The target was a bacterial 4'-phosphopantetheinyl transferase domain-containing protein. Its binding site centred on a strand carrying V90, S91, H92 and S93, together with the strand residues D110 to R113. The site also took in a helix bearing W123, E127, F130 and K131, a loop running from R66 to R77, and a largely nonpolar patch formed by L8, P33, A34 and L95.

Target sequence: MDIWWDDLRSADVGRAAALPDAERARLEELDEPADRGRRLLGALLLQEALRTTRGLPPGATVELDRTCETCGGPHGRPRAADGMGPYLSVSHSGLLVAVAASYQAAVGVDVQRTAAAGKTWDWVVAEARFKAGLPEGAGVVLRLDPPLAGYTAALAVAADEAQVVQHRPWP

The starting design was an 85-residue minibinder that met this site mainly through a long N-terminal loop and its second helix.

Starting sequence: DDRFDPDNPDFENSDSHFTKGLPPEEKERDYPIDELEVFKDFMLRLMVHLRENPPDGEELRRLRRSYSRMLAGIEHNLREKRAAQ

The predicted pose of the binder on its target:
């Protein structure tokens, strides 16, 4: 399975033109500029993950379905709208954005700027498991190595074993 | 108290639980100077883009206020951290 990283240094609002229309519209839901920037990068990384895992040409896009399984609103976990996978997860905190993709198992990724109190690892593990659809204690959990100091990140996988290839698509 | 609200889950923003309801200037107060400079540079690029691609008048005024408030908060936090060095 694969992990992609990006950060706010690469956030340029002109890159929104490369997104599917529905993804671009989601940026307009947010008033705070840094939150918009992180959402933009998450959407761009999701498209890069889909192009890479599906072997699509540069510039191709895949429509996403973000329907919440609980309430039906548009804030659910990202899925390719055609139902052909891979499983996806996205997380952002501070300057960082991470995307995970796997055809083999449901995944959850969580990144958090590290708090001084030392509880950040337990927090990111619980979030990652929830996002993978895993109960407490279930699945495989991997500690990730974020590309910036001061961050903690975990990957949860709904499988017995997992190996990770990390990417850093930026200038 | 719920760690994750199933009616409004945030499957992307890991900070939202910790920053909910904070004014913009409080959201970055714990970041180091070099990261605050990245936030500042991003805001300056946004202001350039807004000047070059202005929306209709009321939306332009709204965005100018939003971006200016955020930039002022970042600059305040930079001043505080530099004074504490």
């Amino acid at each position: 399975m694969d992990i992609w990283w990006d950060d706010l240094r690469s956030a340029d609002v002109g890159r929104a033109a490369a997104l599917p229309d529905a993804e671009r519209a989601r940026l307009e839901e947010l008033d705070e500029p840094a939150d918009r920037g992180r959402r933009l990068l998450g959407a761009l990384l999701l498209q890069e993950a889909l192009r890479t895992t599906r072997g699509l040409p540069p510039g191709a896009t895949v429509e996403l379905d973000r329907t919440c399984e609980t309430c039906g609103g548009p804030h659910g976990r990202p899925r390719a709208a055609d139902g052909m996978g891979p499983y996806l997860s996205v997380s952002h905190s501070g300057l960082l954005v991470a995307v995970a993709a796997s055809y083999q198992a449901a995944v959850g990724v969580d990144v958090q700027r590290t708090a001084a109190a030392g509880k950040t690892w337990d927090w990111v593990v619980a979030e990652a498991r929830f996002k993978a659809g895993l109960p407490e204690g279930a699945g495989v959990v991997l500690r990730l190595d974020p590309p910036l100091a001061g961050y903690t990140a975990a990957l949860a996988v709904a499988a017995d074993e997992a190996q990770v290839v990390q990417h850093r698509p930026w200038p | 108290d719920d760690r994750f609200d199933p009616d409004n889950p945030d499957f992307e923003n890991s900070d939202s639980h910790f920053t909910k309801g904070l004014p913009p200037e409080e959201k970055e107060r714990d970041y180091p100077i070099d990261e605050l400079e990245v936030f500042k540079d991003f805001m300056l690029r946004l202001m350039v883009h807004l000047r070059e691609n202005p929306p209709d008048g009321e939306e332009l005024r709204r965005l100018r206020r939003s971006y200016s408030r955020m930039l002022a908060g970042i600059e305040h936090n930079l001043r505080e951290k530099r004074a504490a060095q």

All structures and binding outcomes here came from computation, and none from experiment. Each round mutated the best design so far, called the parent, and was judged against it.

Round 1 made S14G in the binder's long loop. The serine had hydrogen-bonded to target S91 and D110 and to the backbone of V111, while its own backbone paired with that of target H92. The variant ranked worse. Glycine only grazed target S91 and H92, the binder shifted, and its neighbours N13 and D15 lost contacts too. Glycine has no hydroxyl and makes a backbone more flexible, so the mutation probably removed an anchor for this stretch of loop.

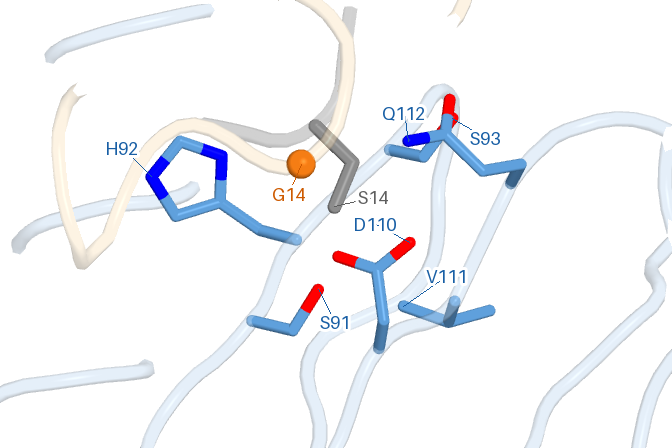
S14G, with the old side chain in gray, the new residue in orange, and target residues including S91, H92 and D110 in blue. Here and below, any dashes link polar atoms that lie close in one sampled model; the text goes by what most predictions agree on, which may be fewer bonds.

Round 2 combined two mutations in the second helix, E35Y/F39A. Binder E35 had formed a salt bridge with target R113, hydrogen-bonded to Y151 and leaned on L95, while binder F39 had rested against target L8, A34, G94 and L95. The modelled interaction got far weaker. No reliable bound arrangement emerged, so there were no new contacts to inspect. Losing a charge pair and a large hydrophobic side chain could both have mattered, but this round could not separate them.

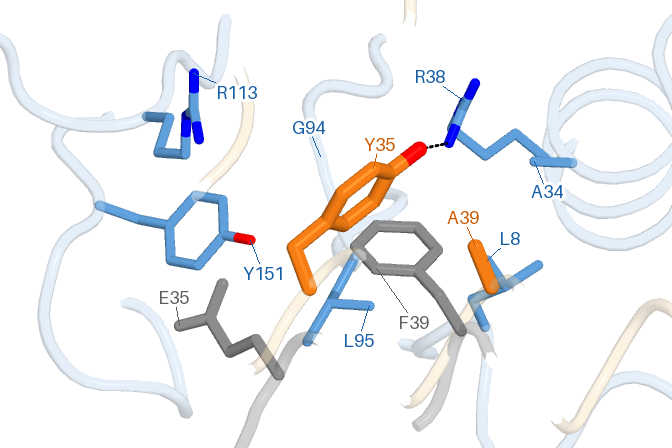
E35Y/F39A, shown with target L8, A34, L95, R113 and Y151.

Round 3 shortened an acidic loop residue with E12D. The glutamate had formed salt bridges with target R26, R39 and R66, lain against V90 and H92, and shared a backbone hydrogen bond with H92. This design ranked worse than the parent. The aspartate kept none of those contacts and merely brushed target H75, while binder D15 lost its hold on target S93 and G94. Keeping the charge was not enough, and the likely cost was the loop coming away from the target strand.

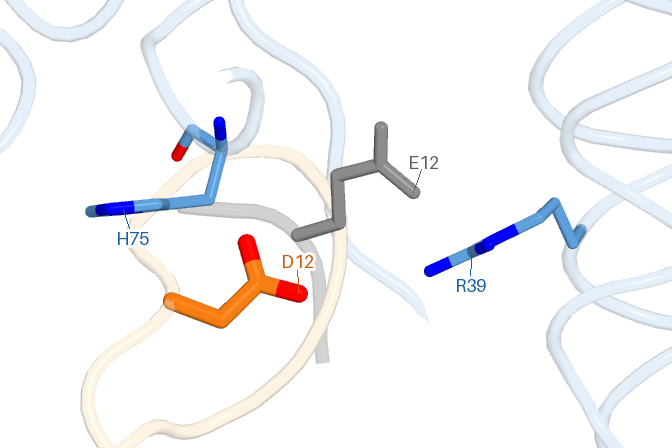
E12D, with the old binder overlaid on the new pose beside target R39 and H75.

Round 4 introduced F4R near the binder's N-terminus, where the phenylalanine had lain against target E127 and F130. The ranking hardly moved, and the starting design remained the parent. Arginine stayed against target F130 and formed a salt bridge with E127, which may have made up for the missing ring.

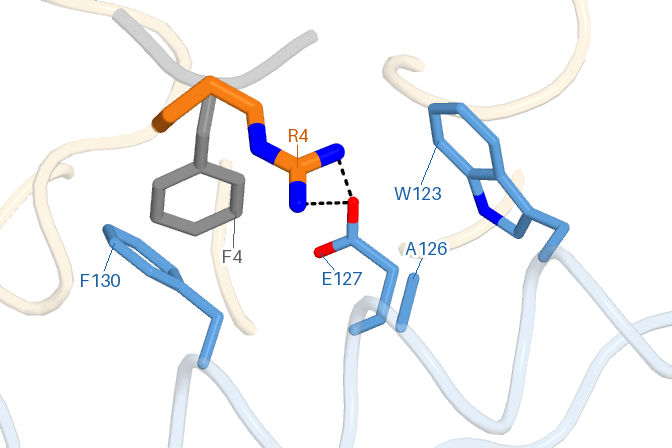
F4R beside target W123, A126, E127 and F130.

In round 5, P9F replaced a loop proline that had touched target C68 and H75. The modelled interaction got stronger, and this variant became the parent. The phenylalanine lay on a different surface, the target helix at E127, F130 and K131. Binder F4 also gained contact with target A126, and binder D7 with target C71, although binder F11 lost its packing against target K131. A broad ring plausibly suited F130 and the nonpolar stems of its charged neighbours, and removing the proline may have let the loop settle differently.

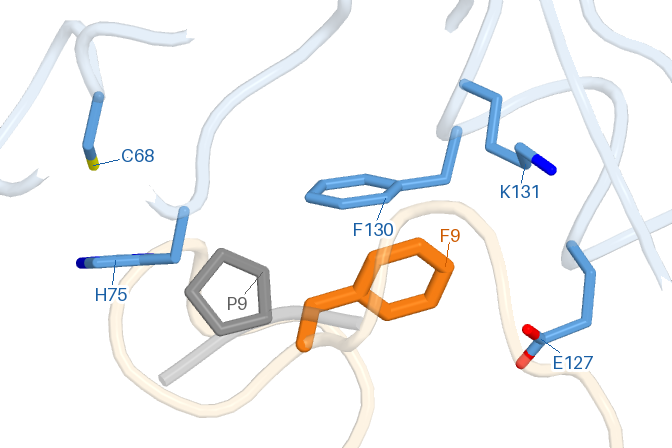
P9F with target C68, H75, E127, F130 and K131.

Round 6 tried F4H, at a ring that now touched target A126, E127 and F130. The result ranked worse and was set aside. Histidine sat against target T70 instead, with a backbone hydrogen bond to H75. Binder R3 lost its contacts with target W123, and binder P6 traded target F130 for H75. The smaller, more polar ring seemed less able to hold the binder's N-terminus in place on the target helix.

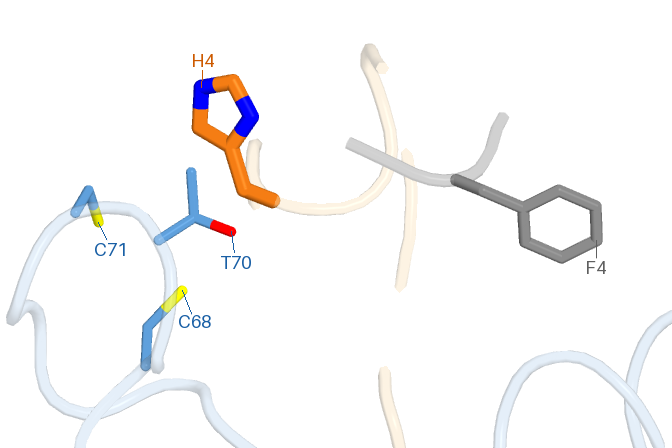
F4H, with the old binder overlaid on the new pose near target C68, T70 and C71.

Round 7 moved to the binder's first helix with E28Y. That glutamate had sat close to another negative charge, target E32. The variant ranked better, and the mutation was carried forward. Tyrosine hydrogen-bonded to target E32, and among smaller shifts elsewhere, binder M70 reached target P33. Relief of charge repulsion was a likely reason for the gain, perhaps helped by the new hydrogen bond.

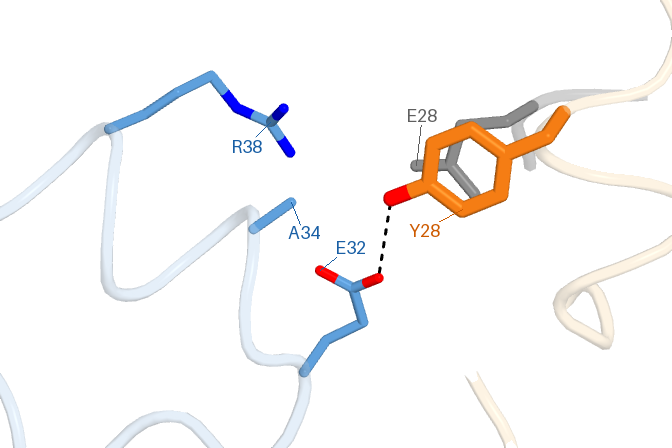
Binder mutation E28Y with target E32, A34 and R38.

Round 8 paired a loop mutation with one in the second helix, F11W/M43T. Binder F11 had touched target G76, R77 and F130 and made a backbone hydrogen bond to K131, while binder M43 had touched target P33. Together the mutations made the modelled interaction stronger, and both entered the parent. Tryptophan kept the old contacts, added packing against target K131, and hydrogen-bonded to the backbone of target H75. Threonine still touched target P33. The larger ring with its NH donor offered a plausible explanation, but neither mutation was tested alone. Other contacts changed as well: binder L46 gained packing against target P33, and binder Y28 lost its hydrogen bond to target E32.

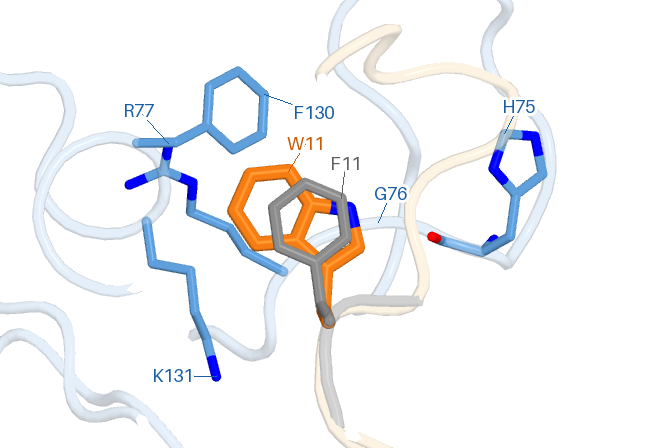
F11W among target H75, G76, R77, F130 and K131.

Round 9 made P6M, at a loop proline resting on target F130. The design ranked about level with the parent and was not kept. Methionine touched both F130 and T70 on the target, and binder D7 switched from packing against T70 to hydrogen-bonding with it. The extra reach apparently added little.

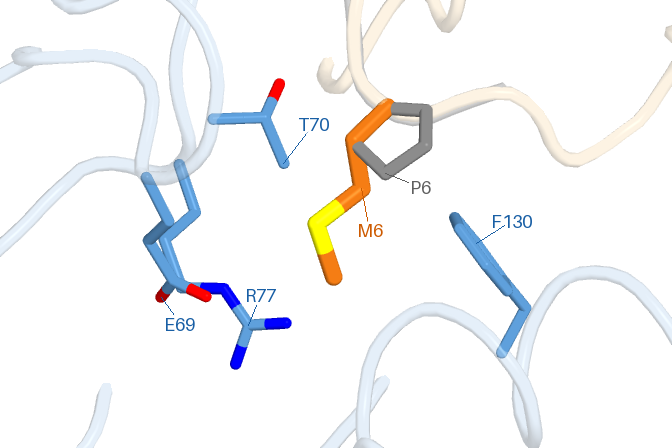
P6M near target E69, T70, R77 and F130.

Round 10 tested P6T/S14W in the loop. Binder P6 had touched target F130, and binder S14 had held its hydrogen bonds to target S91, H92, D110 and V111. The modelled interaction weakened. Threonine hydrogen-bonded to target T70, while tryptophan gave up the serine's whole network and instead packed against and hydrogen-bonded to target E127. Binder R3 and H17 also lost contacts with target W123. Tryptophan was probably too bulky for the serine's place, though the threonine may have shared the blame.

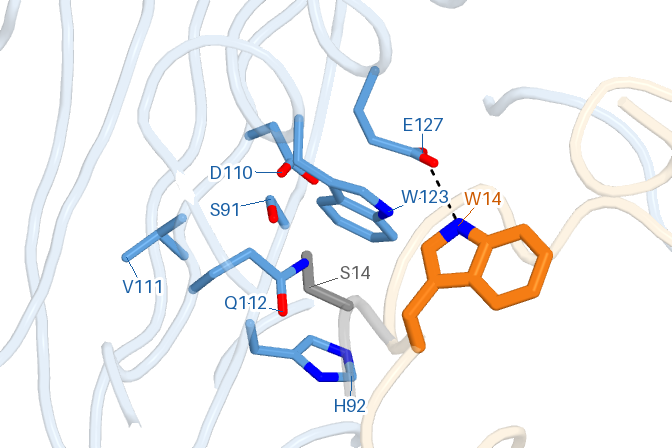
S14W with target S91, H92, D110, W123 and E127.

Round 11 put F39R into the second helix, where the ring had nestled among target L8, A34, G94 and L95. This variant ranked far worse. The arginine lost that packing and lay near target R38, another positive charge. Binder E35 regained a hydrogen bond to target Y151, but that did not offset the damage. Lost hydrophobic contact and charge repulsion were the likely causes, which also suggested that removing F39 had contributed to the result of round 2.

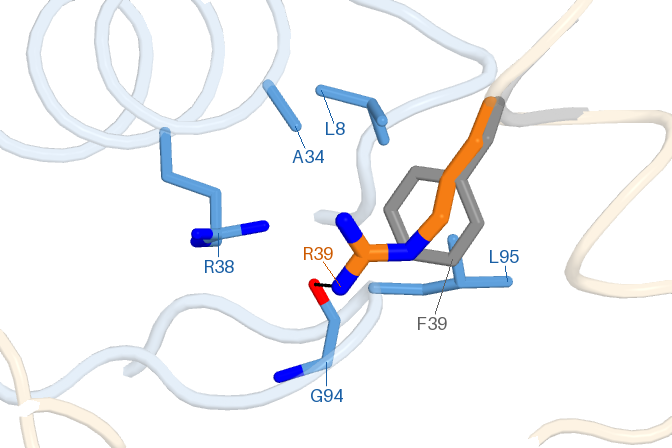
F39R with target L8, A34, R38, G94 and L95.

Round 12 made the same substitution in the loop, F18R, at a ring that had lain against target Q112 and W123. The modelled interaction was essentially unchanged, so the parent stayed. Arginine only skimmed target S93, Q112 and R113, and binder D30 lost a backbone hydrogen bond to R113. Unlike binder F39, this phenylalanine appeared to carry little of the interface.

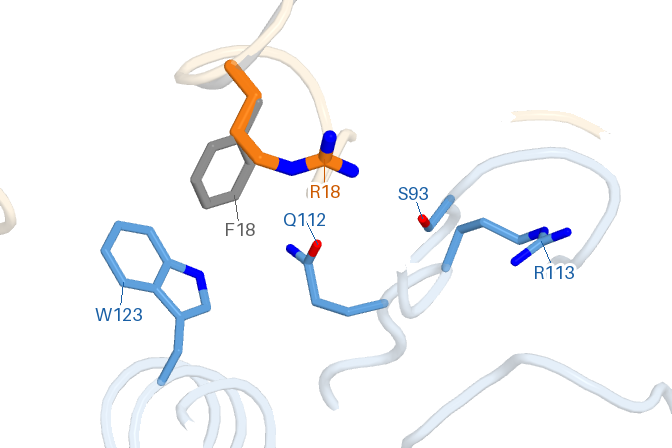
F18R beside target S93, Q112, R113 and W123.

Round 13 tried E12S. In this parent, the glutamate had salt bridges with target R26 and R66, packing against V90 and H92, and its backbone hydrogen bond with H92. The variant ranked about the same and was not adopted. Serine lost the salt bridges but kept both the backbone bond and the packing with target H92. Set beside E12D, which had kept the charge and lost H92 in an earlier parent, this suggested that seating the backbone on the strand mattered more than pairing charges.

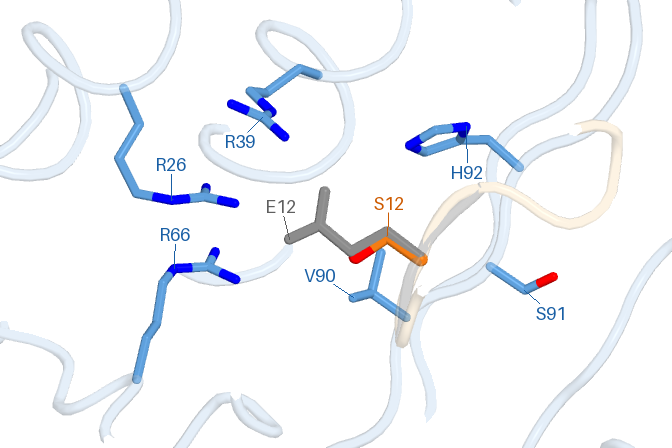
E12S with target R26, R39, R66, V90 and H92.

Round 14 changed two loop residues with D7Q/H17V. Binder D7 had touched target T70 and C71, and binder H17 had touched target W123. There was no real change in rank, and neither mutation was kept. Glutamine retained the aspartate's partners and added target H75, while valine still met W123. Both positions seemed tolerant, although opposing effects could have cancelled.

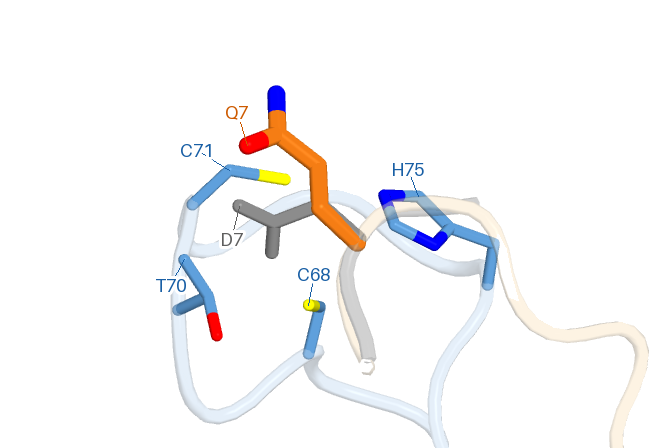
D7Q beside target C68, T70, C71 and H75.

Round 15 added a hydroxyl with F4Y, on the ring that lay against target A126, E127 and F130. The modelled interaction held steady, leaving the parent in place. Tyrosine stayed on target F130 and hydrogen-bonded to the backbone of A126, while binder D7 lost touch with target C71. Phenylalanine, arginine and tyrosine had all reached F130 from this position and histidine had not, so that contact may have been what counted.

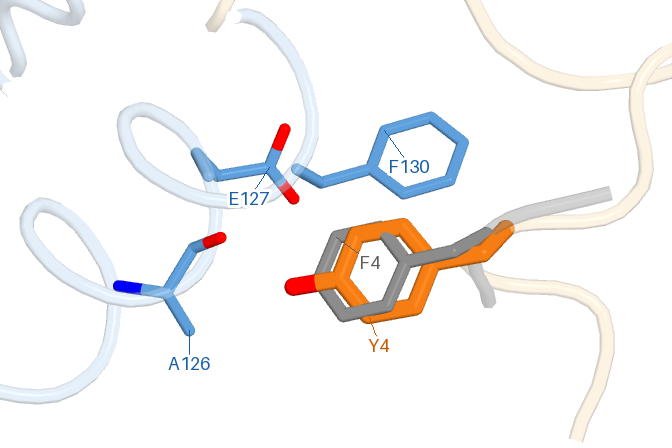
F4Y with target A126, E127 and F130.

The best design overall was the one from round 8. It carried P9F/F11W/E28Y/M43T, ranked far better than the start, and had a confidently predicted interface.

Final sequence: DDRFDPDNFDWENSDSHFTKGLPPEEKYRDYPIDELEVFKDFTLRLMVHLRENPPDGEELRRLRRSYSRMLAGIEHNLREKRAAQ

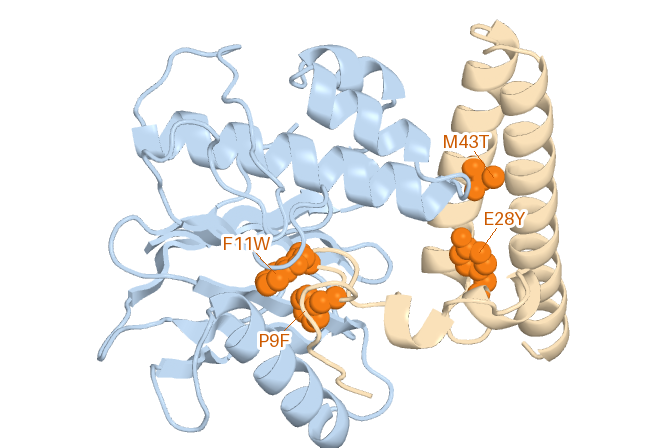
The whole final complex, with the target in pale blue, the binder in pale orange, and side chains that differ from the start as orange spheres.

Taken together, the predictions favored a binder with a large hydrophobic side chain at position 39, where phenylalanine covered target L8, A34, G94 and L95. Along the target's central strand, they favored a small hydrogen-bonding serine at binder position 14, and a residue at position 12 that preserved the backbone bond to target H92, as glutamate and serine did. Around target F130 and K131, they favored phenylalanine at binder position 9, tryptophan at 11 (tested only alongside T43), and a side chain at 4 that stayed on F130. At binder position 28, near target E32, neutral tyrosine was preferred to glutamate. Binder positions 6, 7, 17 and 18 looked more forgiving. The predicted choices to avoid were arginine at 39, the E35Y/F39A pair, glycine and probably bulky residues at 14, aspartate at 12, and histidine at 4.